# Side-chain changes in a minibinder against RayT

The target was the REP element-mobilizing transposase RayT from Hymenobacter.

Target sequence: MHLEPGHCYHIYNRGNNRELIFYSKENYIYFLYKIRKHLLPQMRILAWCLMPNHFHLLVQVREEVTAAKCGSAFRVLLSSYTRAIQKQENRTGSLFQQQTLAKDMRDGTADYSLVCFCYIHQNPVRAQLTATPEKWPWSSYADYLGVRQGTLCDQEMARMLLNLPAEAAELAQLTDDIVPADKIERLL

Starting binder sequence: MDKSFAWIYNALEELGQLAQAARNNPGSEIQERAKARVREIAKQLIESGKLGMVDLAKEVLEEIAAL

Predicted starting complex, target first:
């Protein structure tokens, strides 16, 4: 994985054989702590969604961070989380697919980051885990709506970079729109 | 999510803010107060008995001890 300073990326990984990576509510919380500990020094988080068997992040790499430090941060995040799950579940072997995917937002159209932002928050509805995006507790969406006060996302930076609407009602309408399948395929 | 998990999630947020305050104020009373508050929250996480929260508490205690 090679992340360019200042660039925005859609980050994705999943469990081997589509197996669970999060077995309990505590596992989600622990992974969020790992994101804060290992990723925030290297990048701003713009959006996140943790799914039972995969995760999505939208990030901006900090200008003065090396690609090597970014790669190391993801490696430490995933390996330390994997060790905890191996102990918890009495399993051996890797938890995640070997390659974490990183898609540069500059490879798409001008609205590509905004499409990705919406897609990340829509993911639990698309997977039929919840009826509405704000009911999934393991995404950044509730924080953007103001119904939760999480600080993992740099919301000010996200609003500026993505030209997000200021009003929660407008953001909710934007997120409720279905992202076309061809745009989704380019994100992955 | 029930109220017990909401408490743990809010504890995560407070830990993040305290760790930042501790990092930003080396050798100060602010750093020592932040570390003390982290120890209080970590004790609560251990006492909760929730799987994974004891490991989280131990990890965060190691982080602040390095400051």
């Amino acid at each position: 994985m090679h992340l360019e300073p200042g660039h925005c990326y859609h980050i994705y990984n999943r469990g081997n054989n589509r197996e669970l990576i999060f077995y309990s509510k505590e596992n989600y919380i622990y992974f969020l702590y790992k994101i804060r500990k290992h990723l925030l020094p290297q990048m701003r988080i713009l959006a996140w969604c943790l799914m039972p068997n995969h995760f999505h992040l939208l990030v901006q790499v900090r200008e003065e961070v090396t690609a090597a430090k970014c790669g190391s941060a993801f490696r430490v995040l995933l390996s330390s989380y994997t060790r905890a799950i191996q102990k918890q579940e009495n399993r051996t072997g890797s938890l995640f697919q070997q390659q974490t995917l990183a898609k540069d937002m500059r490879d798409g159209t001008a609205d590509y980051s905004l499409v990705c932002f919406c897609y990340i928050h829509q993911n639990p509805v698309r997977a039929q885990l919840t009826a509405t995006p704000e009911k999934w507790p393991w995404s950044s969406y509730a924080d953007y709506l103001g119904v939760r006060q999480g600080t993992l996302c740099d919301q000010e930076m996200a609003r500026m970079l993505l030209n997000l609407p200021a009003e929660a009602a407008e953001l909710a309408q934007l997120t409720d729109d279905i992202v076309p399948a061809d745009k989704i395929e380019r994100l992955l | 999510m029930d109220k017990s998990f909401a408490w743990i999630y809010n504890a995560l947020e407070e830990l993040g803010q305290l760790a930042q305050a501790a990092r930003n104020n080396p050798g100060s009373e602010i750093q020592e107060r932040a570390k003390a508050r982290v120890r209080e929250i970590a004790k609560q996480l251990i006492e909760s008995g929730k799987l994974g929260m004891v490991d989280l508490a131990k990890e965060v205690l190691e982080e602040i001890a390095a400051l």

All structures and outcomes here were predicted by computation at the binding interface, and none was measured.

## Trial 1: E to W at position 59

Binder E59, on helix 3, hydrogen-bonded to target Y30 and formed salt bridges with K34 and K37. The tryptophan variant was predicted to bind far more weakly than the starting design, which remained the current lead. It could not be placed reliably, but losing the acid beside those lysines was a likely cause.

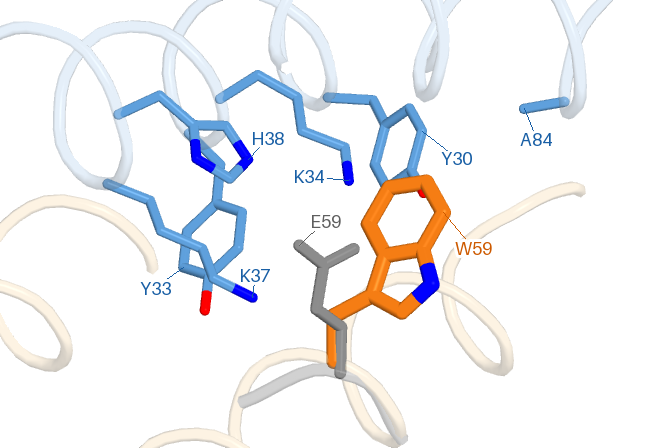
E to W at position 59, overlaid on the earlier pose, with the old side chain gray, the new one orange and target residues, including Y30, K34 and K37, blue. Throughout, dashed lines are the polar contacts of just the one model drawn; the description keeps to bonds found in a majority of the models.

## Trial 2: L to W at position 12

Binder L12, on helix 1, rested against target I29, L32 and Y33. With this mutation, the binder was expected to bind about as strongly, and leucine stayed. Tryptophan touched the same residues, suggesting that this hydrophobic patch accepted extra bulk without rewarding it.

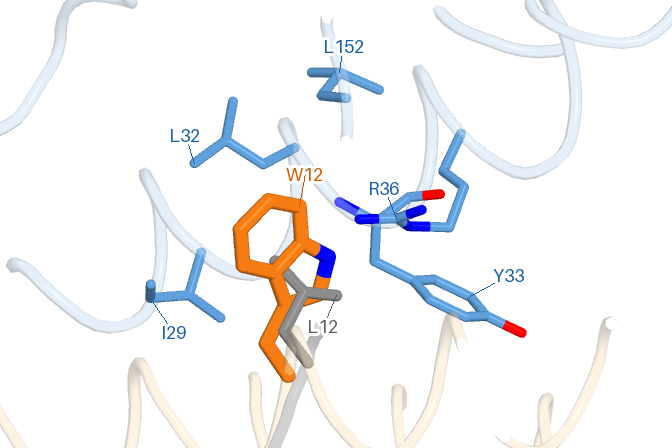
L to W at position 12, with target I29, L32 and Y33.

## Trial 3: L to F at position 56

On helix 3, binder L56 lay against target Y30 and Y33. Predicted binding went down with phenylalanine, and the mutation was dropped. The variant's placement was too uncertain for contacts to explain the loss.

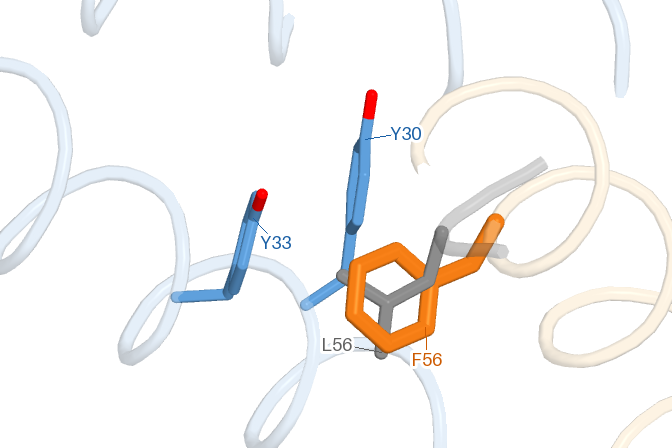
L to F at position 56, with target Y30 and Y33.

## Trial 4: E to Y at position 59

Tyrosine replaced the binder glutamate that linked target Y30, K34 and K37. Modelled engagement of the target waned sharply, so E59 stayed. No dependable pose emerged. Tyrosine can hydrogen-bond but, like tryptophan, is bulky and uncharged, which again pointed to the lost salt bridges.

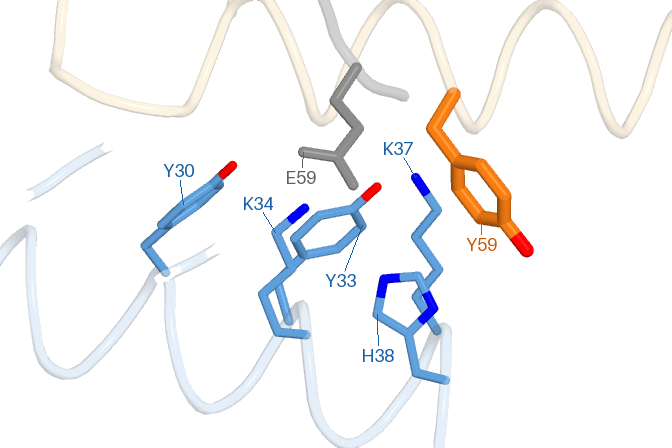
E to Y at position 59, with target Y30, K34 and K37.

## Trial 5: E to I at position 63

Binder E63, a turn further along helix 3, hydrogen-bonded to target Y33. With isoleucine in place, computed binding was far weaker than for the current lead, which stood. The new contacts were uncertain, though a hydrocarbon side chain could not have kept that hydrogen bond.

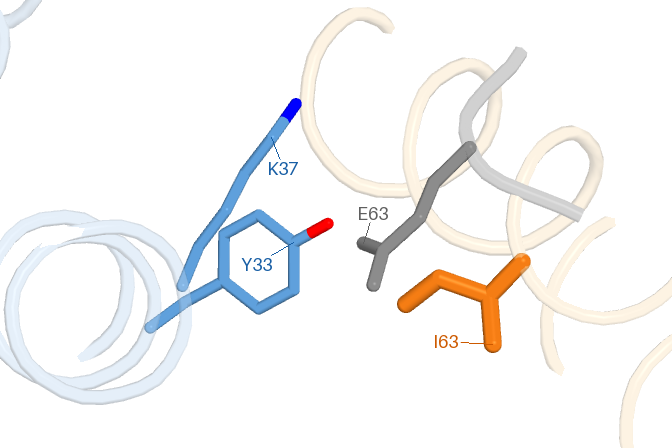
E to I at position 63, with target Y33 and K37.

## Trial 6: M to V at position 1

M1, in the binder's opening loop, touched target P137. The valine variant was predicted to bind on par with the current lead and was not adopted. Valine made no lasting contact, so the methionine had probably contributed little.

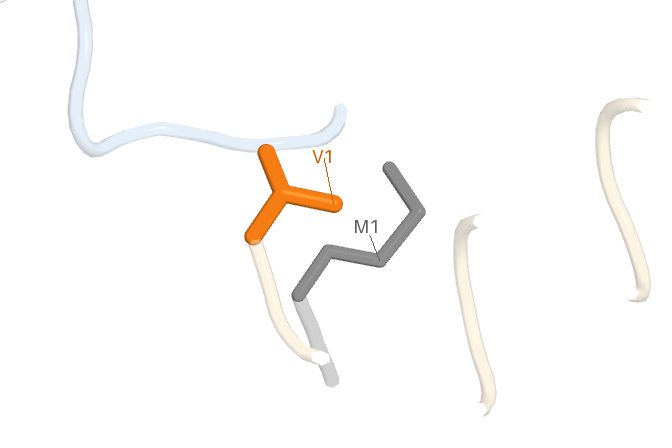
M to V at position 1, with the old binder overlaid on the new pose and no target residue near enough to draw.

## Trial 7: G to A at position 52

Binder G52, early in helix 3, only grazed target Y30. Given an alanine here, the binder was expected to bind far more strongly, and this variant became the current lead.

A52 packed against target E26. Elsewhere, binder Y9 reached target I29, and binder D55 gained packing on target Y30 and a salt bridge with K87, while binder V60 left target Y33. Alanine favors a helix more than glycine does, so it may have steadied helix 3 while filling a small gap.

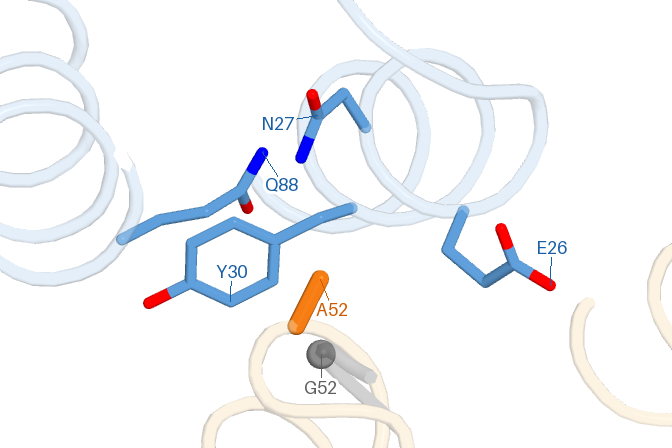
G to A at position 52, with target E26, N27, Y30 and Q88.

## Trial 8: L to I at position 12, E to Q at position 13, E to N at position 59

Binder L12 touched target I29, L32 and Y33. Binder E13 paired with target R36, lay against G150 and hydrogen-bonded to T151, while binder E59 engaged target Y30, Y33, K34 and K37. Predicted binding fell steeply, and all three mutations were discarded.

I12 lost target L32. Q13 hydrogen-bonded to the target backbone at Q149 and T151 but lacked the bridge to R36, and N59 merely brushed target Y30 and K34. Neutralizing both acids plausibly drove the loss, although no mutation was tested alone.

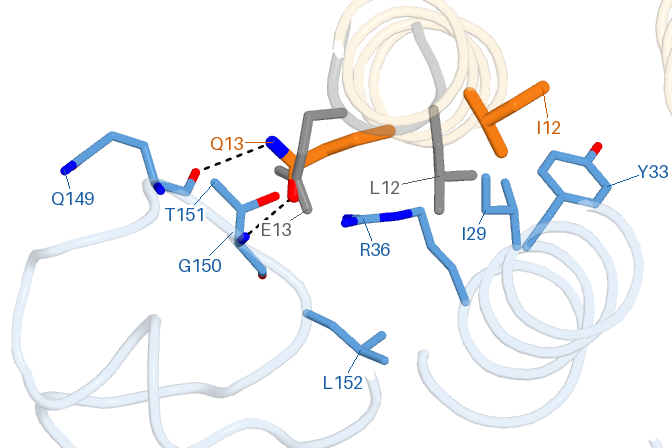
E to Q at position 13 and L to I at position 12, with target I29, Y33, R36 and T151.

## Trial 9: L to W at position 56

Binder L56 still leaned on target Y30 and Y33. With tryptophan, modelled engagement persisted essentially unchanged, and leucine was retained. W56 kept both tyrosines and reached target I29, which binder M53 lost. Binder A52 and V60 also gained packing, so gains and losses may have balanced.

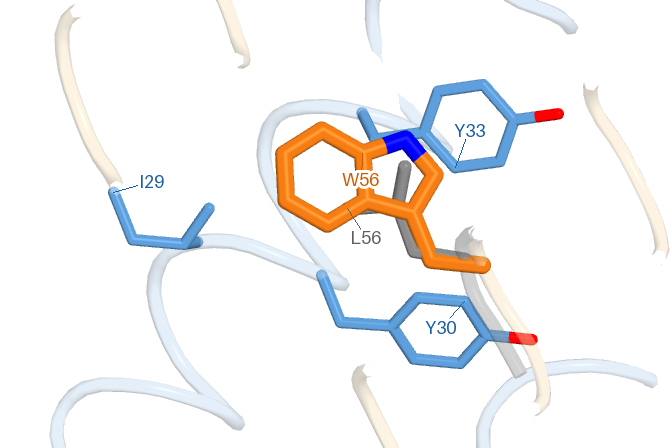
L to W at position 56, with target I29, Y30 and Y33.

## Trial 10: Y to E at position 9

Binder Y9, on helix 1, packed against target I29, R148 and G150 and hydrogen-bonded to R148. With glutamate in place, computed binding was far weaker than for the current lead, so Y9 stayed. E9 only skimmed target P137 and formed no salt bridge with R148. An opposite charge apparently could not replace the ring's fit against this target loop.

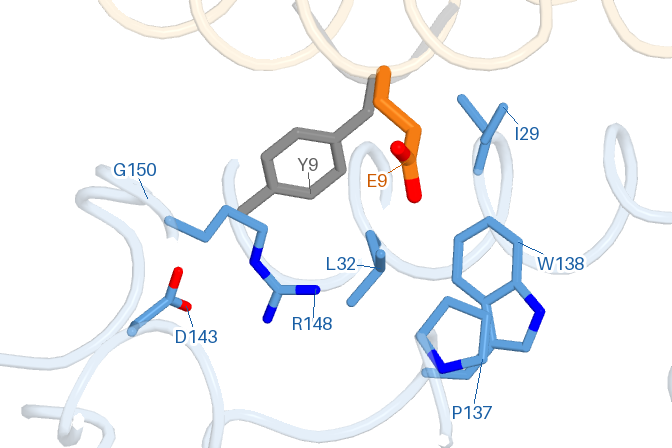
Y to E at position 9, with target I29, P137, R148 and G150.

## Trial 11: F to N at position 5, D to G at position 55, E to Q at position 63

In the current lead, binder F5 on helix 1 sat against target P137 and W138. Binder D55 engaged target Y30 and K87, and binder E63 hydrogen-bonded to target Y33 and paired with K37. The triple variant was predicted to bind far more weakly and was set aside.

Its pose was unreliable. Lost salt bridges, a helix loosened by glycine and lost aromatic packing could each have contributed.

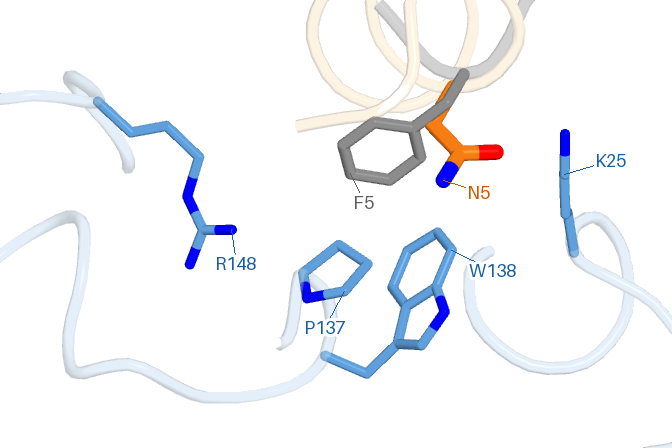
F to N at position 5, with target K25, P137, W138 and R148.

## Trial 12: E to W at position 63

Binder E63 held target Y33 by a hydrogen bond and K37 by a salt bridge. Carrying tryptophan instead, the binder was expected to bind far less strongly, and E63 stayed. W63 found no stable partner. Together with the isoleucine result, this suggested that hydrophobic bulk could not replace the polar contacts.

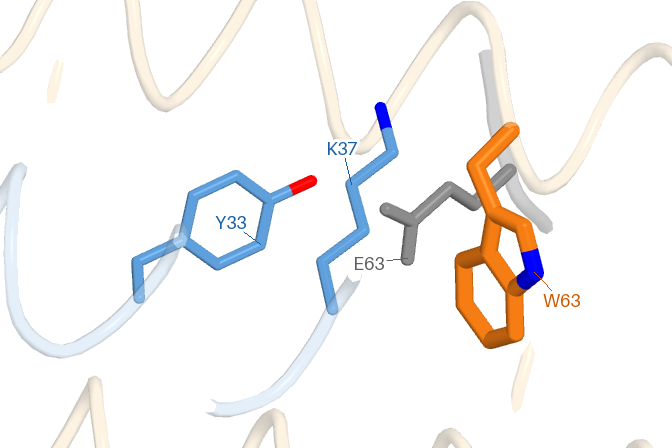
E to W at position 63, with target Y33 and K37.

## Trial 13: Y to L at position 9

Binder Y9 spanned target I29, R148 and G150. Predicted binding dropped sharply with leucine, and the current lead stood. L9 scarcely reached target R148, so hydrophobicity alone seemed insufficient without tyrosine's length, ring or hydroxyl.

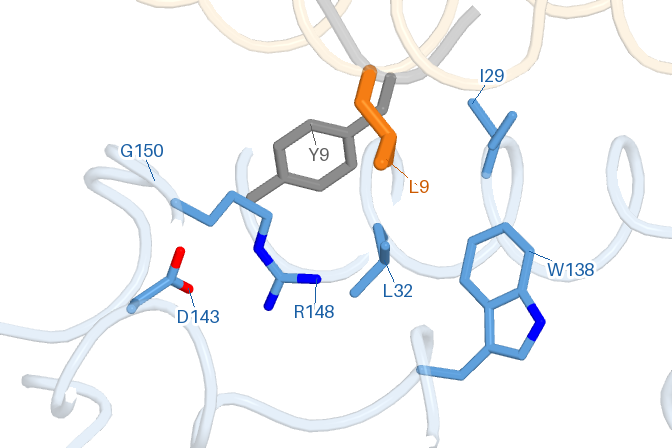
Y to L at position 9, with target I29, R148 and G150.

## Trial 14: G to P at position 16

Binder G16, within helix 1, made only glancing contact with target R36. Modelled engagement weakened greatly with proline, which was not kept. P16 did pack against R36, but binder Y9 lost target I29. Proline lacks a backbone amide hydrogen and may have distorted the helix.

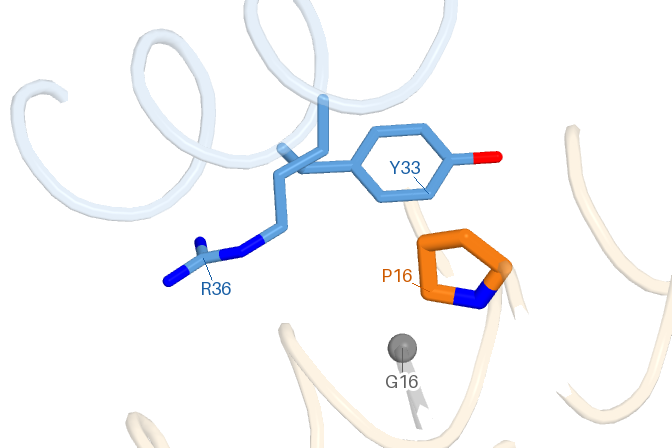
G to P at position 16, with target Y33 and R36.

## Trial 15: L to F at position 56

This mutation returned, now alongside binder A52, replacing the leucine against target Y30 and Y33. With phenylalanine in place, computed binding was weaker than for the current lead, and L56 stayed. F56 kept both tyrosines and added target I29, while binder E59 lost its packing on target Y30. That loss may have mattered, but size alone was no explanation, since tryptophan had been tolerated.

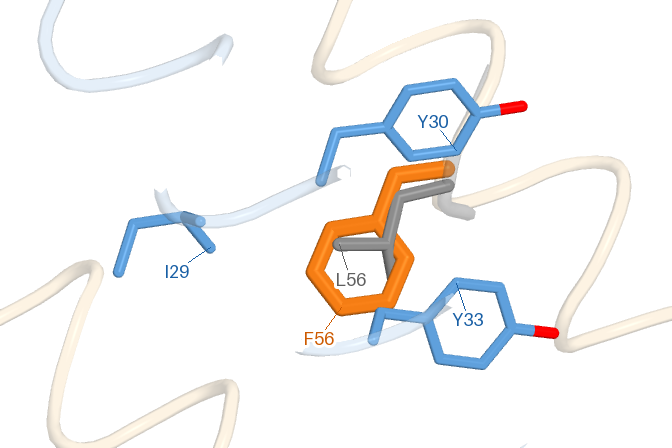
L to F at position 56, with target I29, Y30 and Y33.

## Trial 16: F to T at position 5

Binder F5 rested on the target loop residues P137 and W138. The threonine variant was predicted to bind more strongly and became the current lead, carrying A52 forward.

T5 kept only W138. Binder A52 gained target Y30 and binder V60 regained target Y33, while binder D2 lost its salt bridge with target K25. The smaller side chain perhaps let helix 3 settle better, though the contacts gave no clear cause.

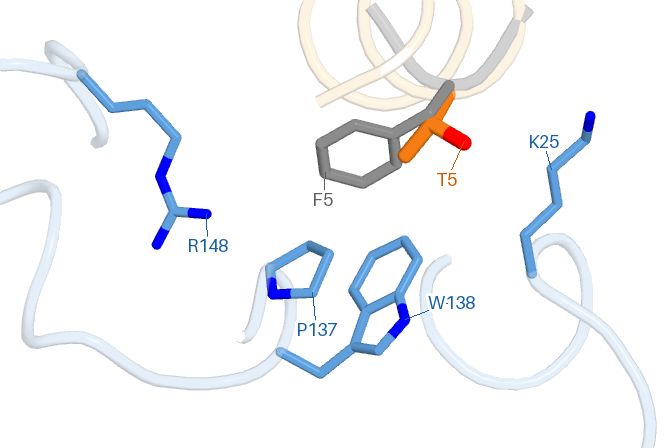
F to T at position 5, with target K25, P137, W138 and R148.

## Trial 17: I to L at position 8, L to E at position 12, A to L at position 19

Along helix 1, binder I8 touched target K25, E26 and I29, binder L12 touched target I29, L32 and Y33, and binder A19 had no consistent partner. With these mutations, the binder was expected to bind more strongly, and all three were kept.

L8 and E12 preserved the earlier packing, and E12 added a salt bridge with target R36, while L19 stayed out of regular contact. Binder Y9 and E59 gained hydrogen bonds to target R148 and Y33, respectively. Glutamate's methylene groups could plausibly cover the hydrophobic patch while its tip met the arginine, but no single mutation could be credited.

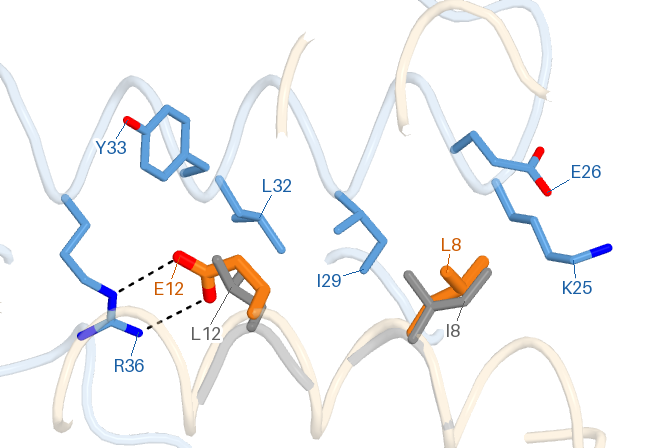
L to E at position 12 and I to L at position 8, with target K25, E26, I29, L32, Y33 and R36.

## The final design and what the predictions favored

The design from trial 17 was the best overall, with a confidently modelled interface and far stronger predicted binding than the start. It carried the new residues T5, L8, E12, L19 and A52.

Final binder sequence: MDKSTAWLYNAEEELGQLLQAARNNPGSEIQERAKARVREIAKQLIESGKLAMVDLAKEVLEEIAAL

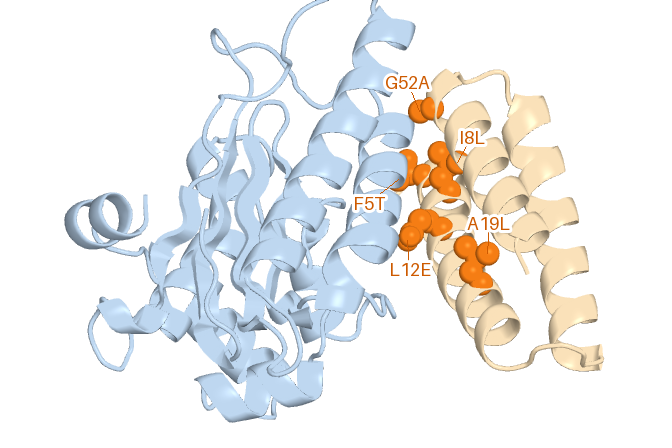
The final complex, with the target pale blue, the binder pale orange and side chains that differ from the start as orange spheres.

The predictions favored a binder that covered target I29, Y30 and Y33 and set acids against the surrounding basic residues. On helix 3, this meant glutamates at positions 59 and 63 facing target K34 and K37, alanine rather than glycine at 52, and leucine or tryptophan at 56. On helix 1, it meant tyrosine at 9 against target R148 and threonine rather than phenylalanine at 5. Binder E12 and E13 facing target R36, and binder D55 facing target K87, fitted the pattern, although those acids were tested only in combinations.

The predictions disfavored aromatic residues at binder position 59, hydrophobic ones at 63, glutamate or leucine at 9, phenylalanine at 56 and proline at 16.